The target is a DUF1902 domain-containing protein from Saccharomonospora.

Target sequence: MTQQIELMLRFDWGAGPFWVSVDQSISDDYSVEDITEVIAVSEVLLAEIAAWNQRYQQTFDHADPASSGIADPEKQKQWVDEGLQLARRLKYEVGPAVQVTYVPLGGQESIISA

Starting minibinder sequence: MSKEEKRLLRKLDRLLMHLARIGDEEAYRIAMEAKRGLMAGDVDYEELLEFLREREAKRDEEDSPEYAFILKEFREAVEEIIEEEERERQ

Computed backbone of the complex, before any changes:
């Protein structure tokens, strides 16, 4: 019996960027270092996702948390769009048996088709 | 610390980041006390669940989707622990 694996690419502060659910379980987050414990992903793609995630994670301002994030809306949109392209490459690598969703920061999730 | 406790600690740290961002000082204090209890092995999961449900119910529609996500994810994780503890006692 094949397990149903759902993989989500999603930014959240201090977490992710991967969330995995198996057979509709409560999802659990995985770092770039840990995700290969459950899903095979190329080192090149992992490195790019790690860099993408870190660029936003490092904007957290511990002295003024409310100011955290990318202030320029066009740069934030560009960063969000980059995440979508990474999710498409992720879907290509993991194949048809793994459902992939991308959840843009501040927006609604979408299932990524092959 | 158990695997489940480490997972909850990560979710609590995420929640603290969100509470700091929105400036909810009362919730931040409560969450910090829950963190101390979790690290000491002295957490009341039913009290934690009540807190999470209360914040979910009070959440403003204008709050970020990410805040809604961590509240829901954390509540579900705590519900699973409580259910598992009940099954183990039967």
């Amino acid at each position: 019996m094949t397990q149903q694996i759902e993989l989500m690419l999603r930014f959240d502060w201090g977490a992710g960027p991967f969330w995995v659910s198996v057979d509709q379980s409560i999802s659990d987050d995985y770092s770039v270092e840990d995700i290969t414990e459950v899903i095979a992903v190329s080192e090149v793609l992992l490195a790019e996702i790690a860099a993408w995630n870190q660029r936003y994670q490092q904007t957290f301002d511990h002295a003024d948390p409310a100011s955290s994030g990318i202030a320029d809306p066009e740069k934030q949109k560009q960063w969000v769009d980059e995440g979508l392209q990474l999710a498409r490459r992720l879907k290509y690598e993991v194949g048809p048996a793994v459902q992939v969703t991308y959840v843009p920061l501040g927006g609604q999730e979408s299932i990524i088709s092959a | 610390m158990s695997k489940e406790e480490k997972r909850l600690l990560r979710k609590l740290d995420r929640l603290l980041m969100h509470l700091a961002r929105i400036g909810d000082e009362e919730a931040y204090r409560i969450a910090m006390e829950a963190k101390r209890g979790l690290m000491a092995g002295d957490v009341d999961y039913e009290e934690l669940l009540e807190f999470l449900r209360e914040r979910e119910a009070k959440r403003d529609e204008e709050d970020s989707p990410e805040y809604a996500f961590i509240l829901k994810e954390f509540r579900e994780a705590v519900e699973e622990i409580i259910e598992e503890e009940e099954r183990e006692r039967q």

All structures and binding effects described here are predicted by computation, not measured.

The first design makes the replacement R59P in a binder loop, where Arg59 has no lasting contact with the target. It scores far below the starting design, which remains the current lead. No reliable bound arrangement emerges. Proline restricts the backbone and lacks an amide hydrogen, so it may distort a loop that positions the binding helices.

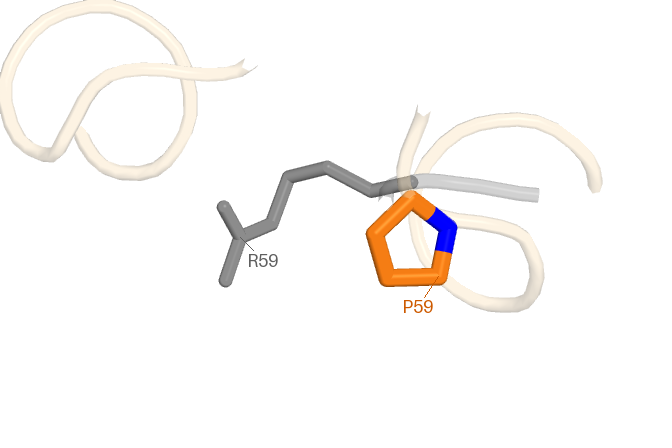
R59P overlaid on the earlier design's pose, with the old side chain gray and the new one orange; target residues, otherwise blue, are too distant to appear. Only one of the repeated predictions is pictured each time, with dashes for its possible hydrogen bonds; the text counts only contacts that most of the models share.

In helix 4, E76Q alters a glutamate that rests against the target's Ile26. The design scores about level with the current lead and is set aside. Gln76 still meets Ile26, although binder Arg7 loses its packing against target Asp28. The Ile26 contact probably depends more on side-chain length than on charge.

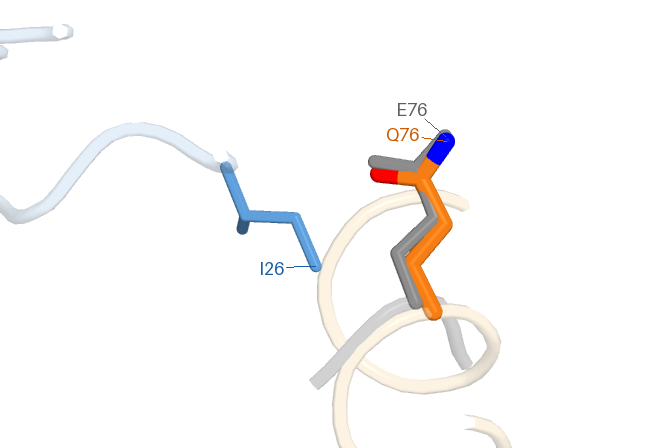
E76Q beside target Ile26.

K11Y replaces a helix 1 lysine that only grazes the target's Ser27 and Asp28. This design scores above the current lead and takes its place. Tyr11 itself just brushes Ser27, while binder Arg7 trades its packing against Asp28 for a hydrogen bond to the Ser27 backbone. The benefit may therefore be indirect, arising from a repositioned neighbor.

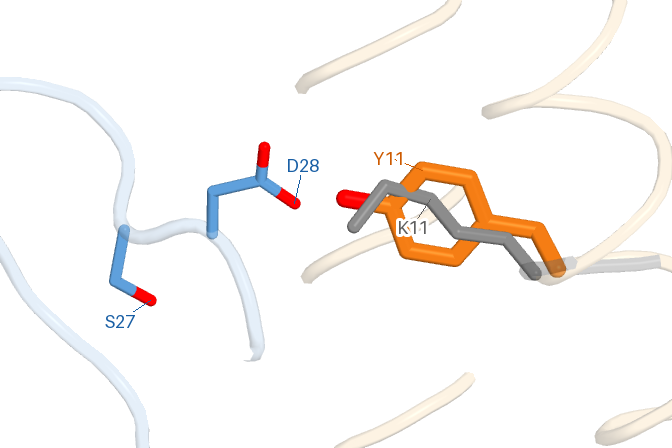
K11Y with target Ser27 and Asp28.

Y11E then exchanges that tyrosine, with its light touch on target Ser27, for glutamate. The result falls far below the current lead, so Tyr11 stays. The binder cannot be placed with confidence, but repulsion from the target's nearby Asp28 and Asp29 is a plausible cause.

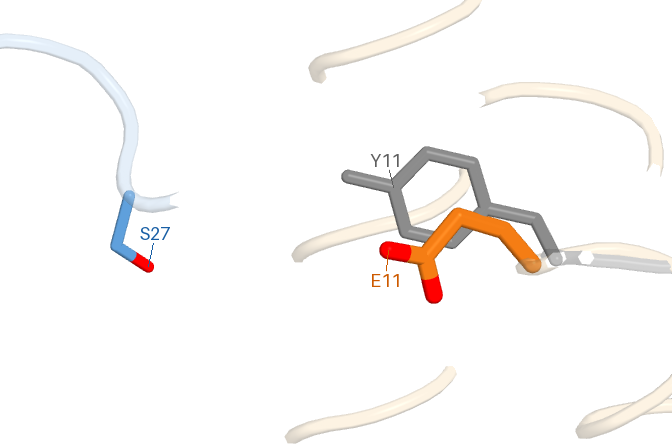
Y11E overlaid on the earlier design's pose, near target Ser27.

The replacement E73N shortens and neutralizes a helix 4 glutamate that hydrogen-bonds to the target's Trp19 and Ser27. Scoring above the current lead, it is carried forward with Tyr11. Asn73 scarcely reaches either partner, and binder Arg7 loses its bond to Ser27. Binder Arg14, however, switches its salt bridge from target Asp12 to Asp29 and settles against target Gly14, hydrogen-bonding to its backbone. This rearrangement may outweigh the lost bonds.

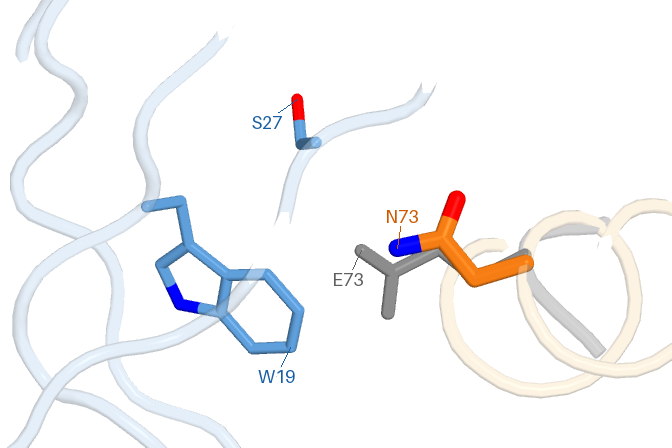
E73N with target Trp19 and Ser27.

The next design pairs E61P, at a loop position with no regular target partner, with E76Q, at the glutamate lying against target Ile26. It scores roughly even with the current lead, and neither replacement is kept. Pro61 stays clear of the target and Gln76 preserves the packing, consistent with an unchanged interface.

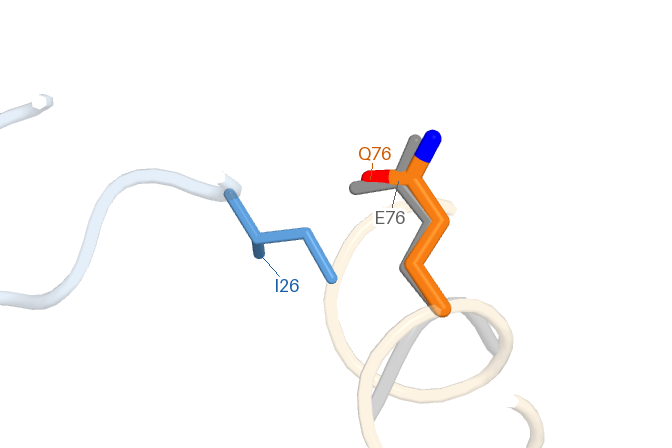
E76Q, made together with E61P, beside target Ile26.

In helix 1, M17F puts a ring in place of a methionine nestled against the target's Trp13 and Phe60. The design scores far below the current lead and is dropped. Phe17 keeps both aromatic partners and also reaches target Gly14, while binder Arg14 loses its packing and hydrogen bond there and moves against target Trp19. Binder Arg7 also loses a salt bridge to target Asp28. The rigid ring seems to crowd a site that flexible methionine fits.

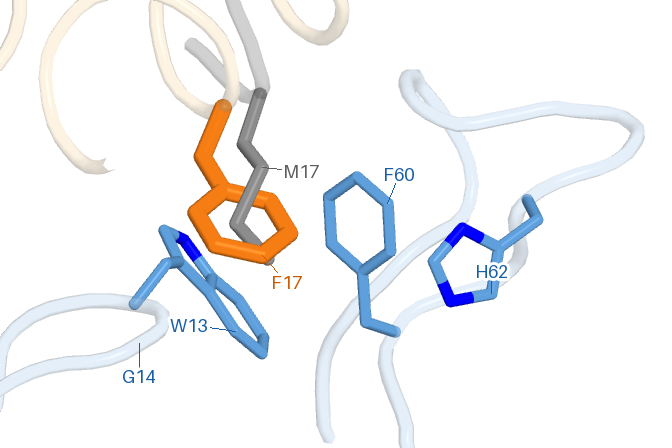
M17F among target Trp13, Gly14, Phe60 and His62.

D63F and E76Q come together, changing a loop aspartate without a stable target contact and the glutamate beside target Ile26. The pair scores above the current lead, and both replacements are adopted. Phe63 finds no steady partner and Gln76 still lies on Ile26, so the contacts do not explain the gain. E76Q made little difference in earlier designs, but D63F is not tested alone, and the credit stays with the pair.

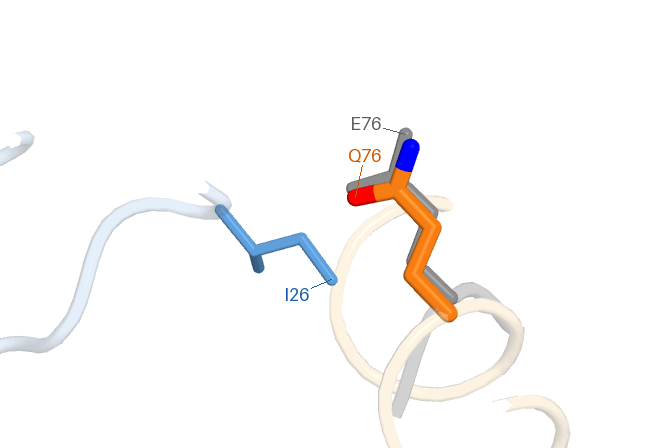
E76Q, made together with D63F, beside target Ile26.

S64T adds a methyl group to a loop serine that makes no sustained contact with the target. The design scores on a par with the current lead, which keeps Ser64. Thr64 likewise stays off the target, and the loss of binder Arg14's packing against target Gly14 appears to cost little while their hydrogen bond remains.

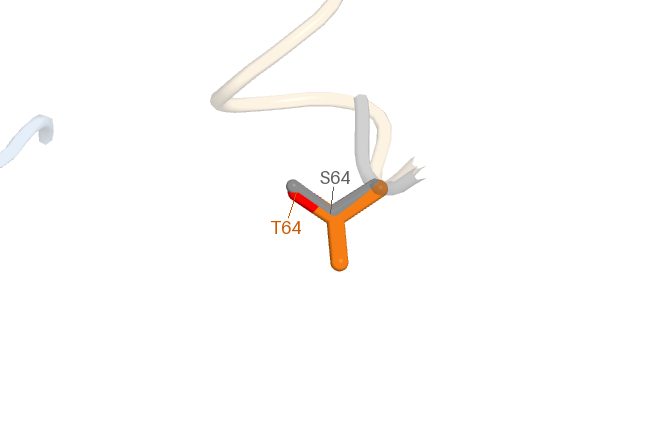
S64T, with no target residue near enough to be shown.

M17F is now made in the updated lead, where Met17 still sits against target Trp13 and Phe60. It lands far below the current lead, and methionine is retained. Phe17 again extends to target Gly14, and binder Arg14 again loses its hold there. Binder His18 also parts from Trp13. A new salt bridge from binder Arg10 to target Asp29 apparently cannot offset the disturbance.

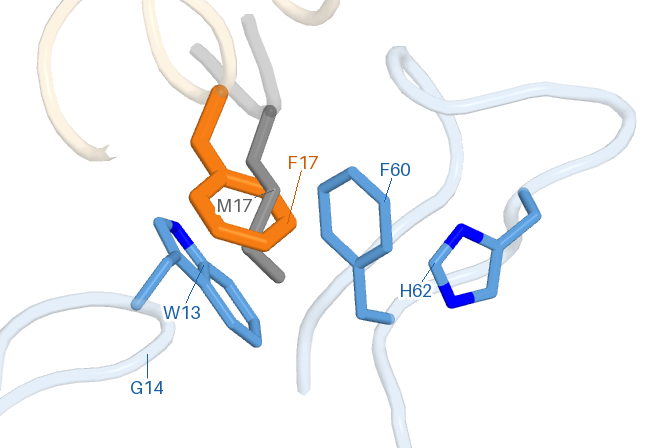
M17F with target Trp13, Gly14, Phe60 and His62.

I70T places a smaller, polar residue in helix 4, where isoleucine leans on the target's Asp12. This design scores below the current lead and is not kept. Thr70 gains a hydrogen bond to Asp12, but binder Glu66 no longer packs against that residue, nor binder His18 against target Trp13. A hydrogen bond that must compete with water may be poor compensation for close packing.

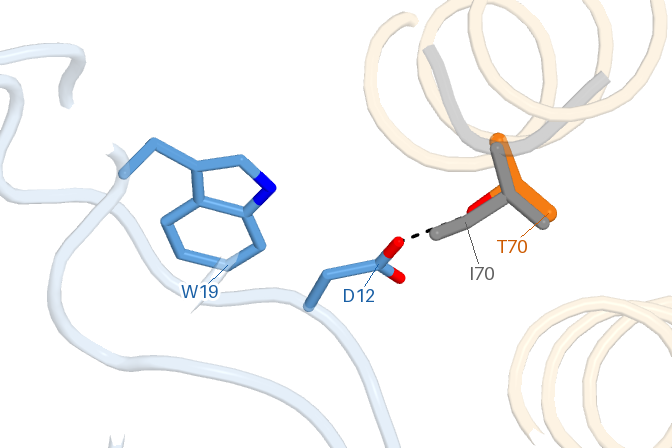
I70T with target Asp12 and Trp19.

Farther along helix 4, E80Q removes the charge from another residue touching target Ile26. Its score is essentially level with that of the current lead, which stands. Gln80 maintains the contact, suggesting that here too the shape shared by glutamate and glutamine matters more than charge.

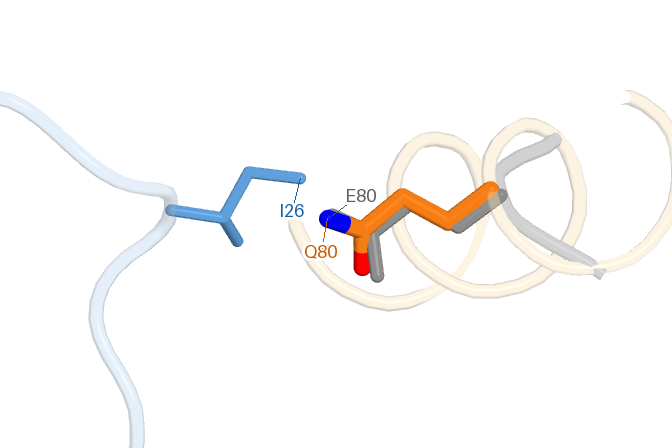
E80Q beside target Ile26.

E66D takes one methylene from a helix 4 glutamate that lies against target Asp12 and Leu105 and hydrogen-bonds to the backbone of target Gly106. The design scores far below the current lead, so Glu66 remains. Asp66 keeps the hydrogen bond and gains a salt bridge to target Arg10, but loses both packing contacts. Glutamate's extra length probably lets it pack and hydrogen-bond at once.

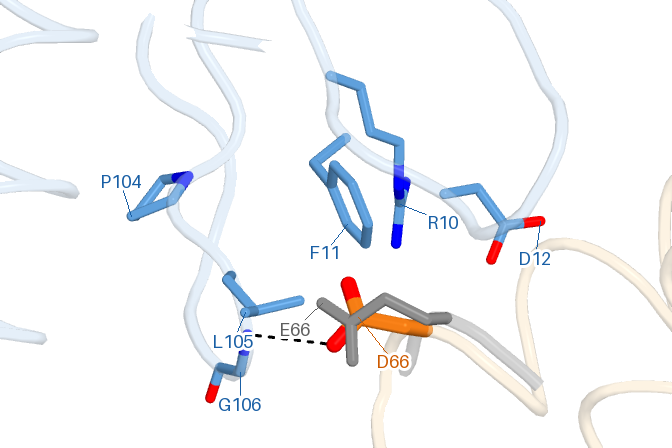
E66D with target Arg10, Phe11, Asp12, Pro104, Leu105 and Gly106.

Another design combines M17F, at the methionine facing target Trp13 and Phe60, with E33R, at a helix 2 glutamate that has no consistent target contact. It comes in far below the current lead, and neither replacement is retained. Arg33 finds no partner. Phe17 reaches target Gly14 as binder Arg14 lets go of it, the pattern seen with M17F alone, which is probably enough to account for the drop.

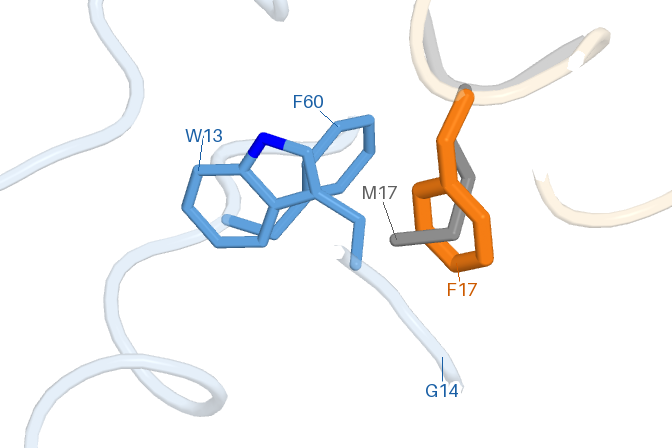
M17F, made together with E33R, near target Trp13, Gly14 and Phe60.

F69E introduces a carboxylate in helix 4, where phenylalanine lies against the target's Arg10 and Trp19. The design scores far below the current lead and is discarded. Glu69 forms a salt bridge with target Arg10, but the ring's packing is gone. Binder Arg14 leaves target Gly14 and Asp29 for Trp19, coming close to the like charge of target Arg10. The ring thus appears both to cover this patch and to help keep Arg14 in place.

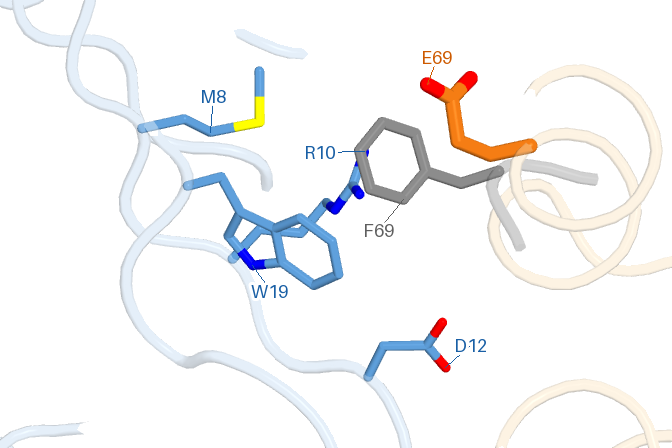
F69E with target Met8, Arg10, Asp12 and Trp19.

M17F is next joined by S64T, altering the methionine on target Trp13 and Phe60 along with the loop serine off the interface. Together they score far below the current lead, which is unchanged. Thr64 makes no lasting contact, and Phe17 again adds target Gly14. This time binder Arg14 keeps its grip, while binder His18 and Glu66 lose their packing against target Trp13 and Asp12, respectively. Displacement of Arg14 therefore cannot be the whole explanation, and the ring more likely disturbs the fit across this target loop.

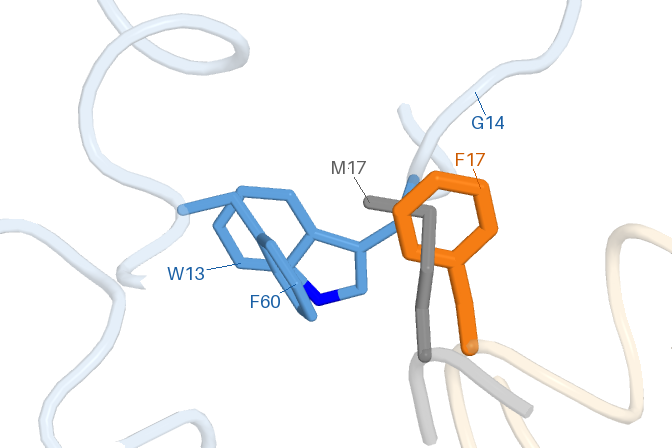
M17F, made together with S64T, near target Trp13, Gly14 and Phe60.

M17K with N73F changes the methionine against target Trp13 and Phe60 and an asparagine that now only skims target Trp19 and Ile26. This design scores far below the current lead and is not adopted. It yields no dependable model of the complex. Burying a charge at position 17 or adding bulk at 73 could be responsible, but the two effects cannot be separated.

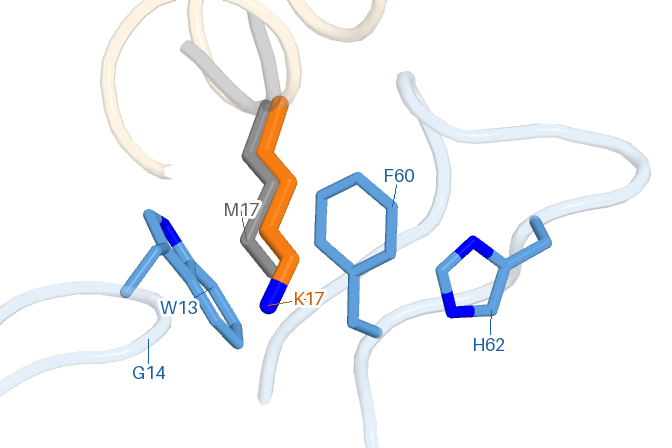
M17K overlaid on the earlier design's pose, with target Trp13, Gly14, Phe60 and His62.

The best design overall carries K11Y, D63F, E73N and E76Q. It scores far above the starting design, and its interface is predicted with confidence.

Final sequence: MSKEEKRLLRYLDRLLMHLARIGDEEAYRIAMEAKRGLMAGDVDYEELLEFLREREAKRDEEFSPEYAFILKNFRQAVEEIIEEEERERQ

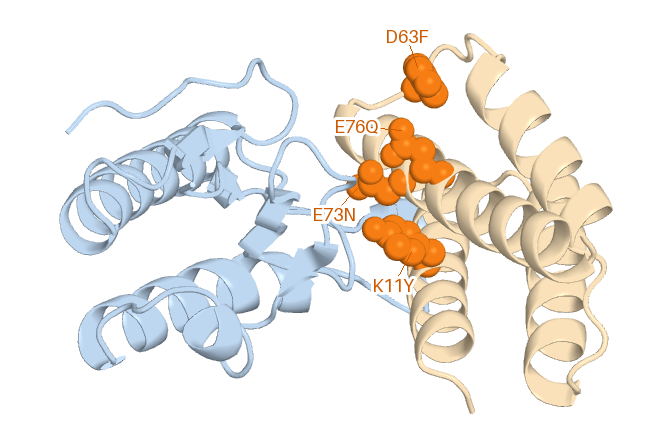
The whole final complex, with the target pale blue, the binder pale orange and side chains that differ from the start as orange spheres.

For this target, the predictions favor a binder whose helices 1 and 4 fit closely around the target loop from Arg10 to Ala15. On helix 1, they favor flexible, nonpolar Met17 against target Trp13 and Phe60. Binder Arg14 links the target's Gly14 backbone with its Asp29, and binder Arg7 pairs with target Asp28. Binder His18 meets target Asp12 and Trp13, while binder Ala20 and Arg21 cover target Pro65, although these three residues, like Arg7 and Arg14, are never varied. At the edge, position 11 does best with tyrosine among the residues tried.

On helix 4, the predictions favor the full reach of Glu66 toward target Leu105 and Gly106, aromatic Phe69 against target Arg10 and Trp19, and nonpolar Ile70 against target Asp12. Asparagine is preferred to glutamate at 73, while either glutamate or glutamine serves at 76 and 80 beside target Ile26. Phe63 in the binder loop is favored in combination with Gln76, for reasons the contacts leave open.

The predictions disfavor phenylalanine at binder position 17, glutamate at 11, proline at 59 and the pairing of Lys17 with Phe73. They also disfavor giving up packing for a new hydrogen bond or salt bridge, a trade that weakens predicted binding at positions 66, 69 and 70.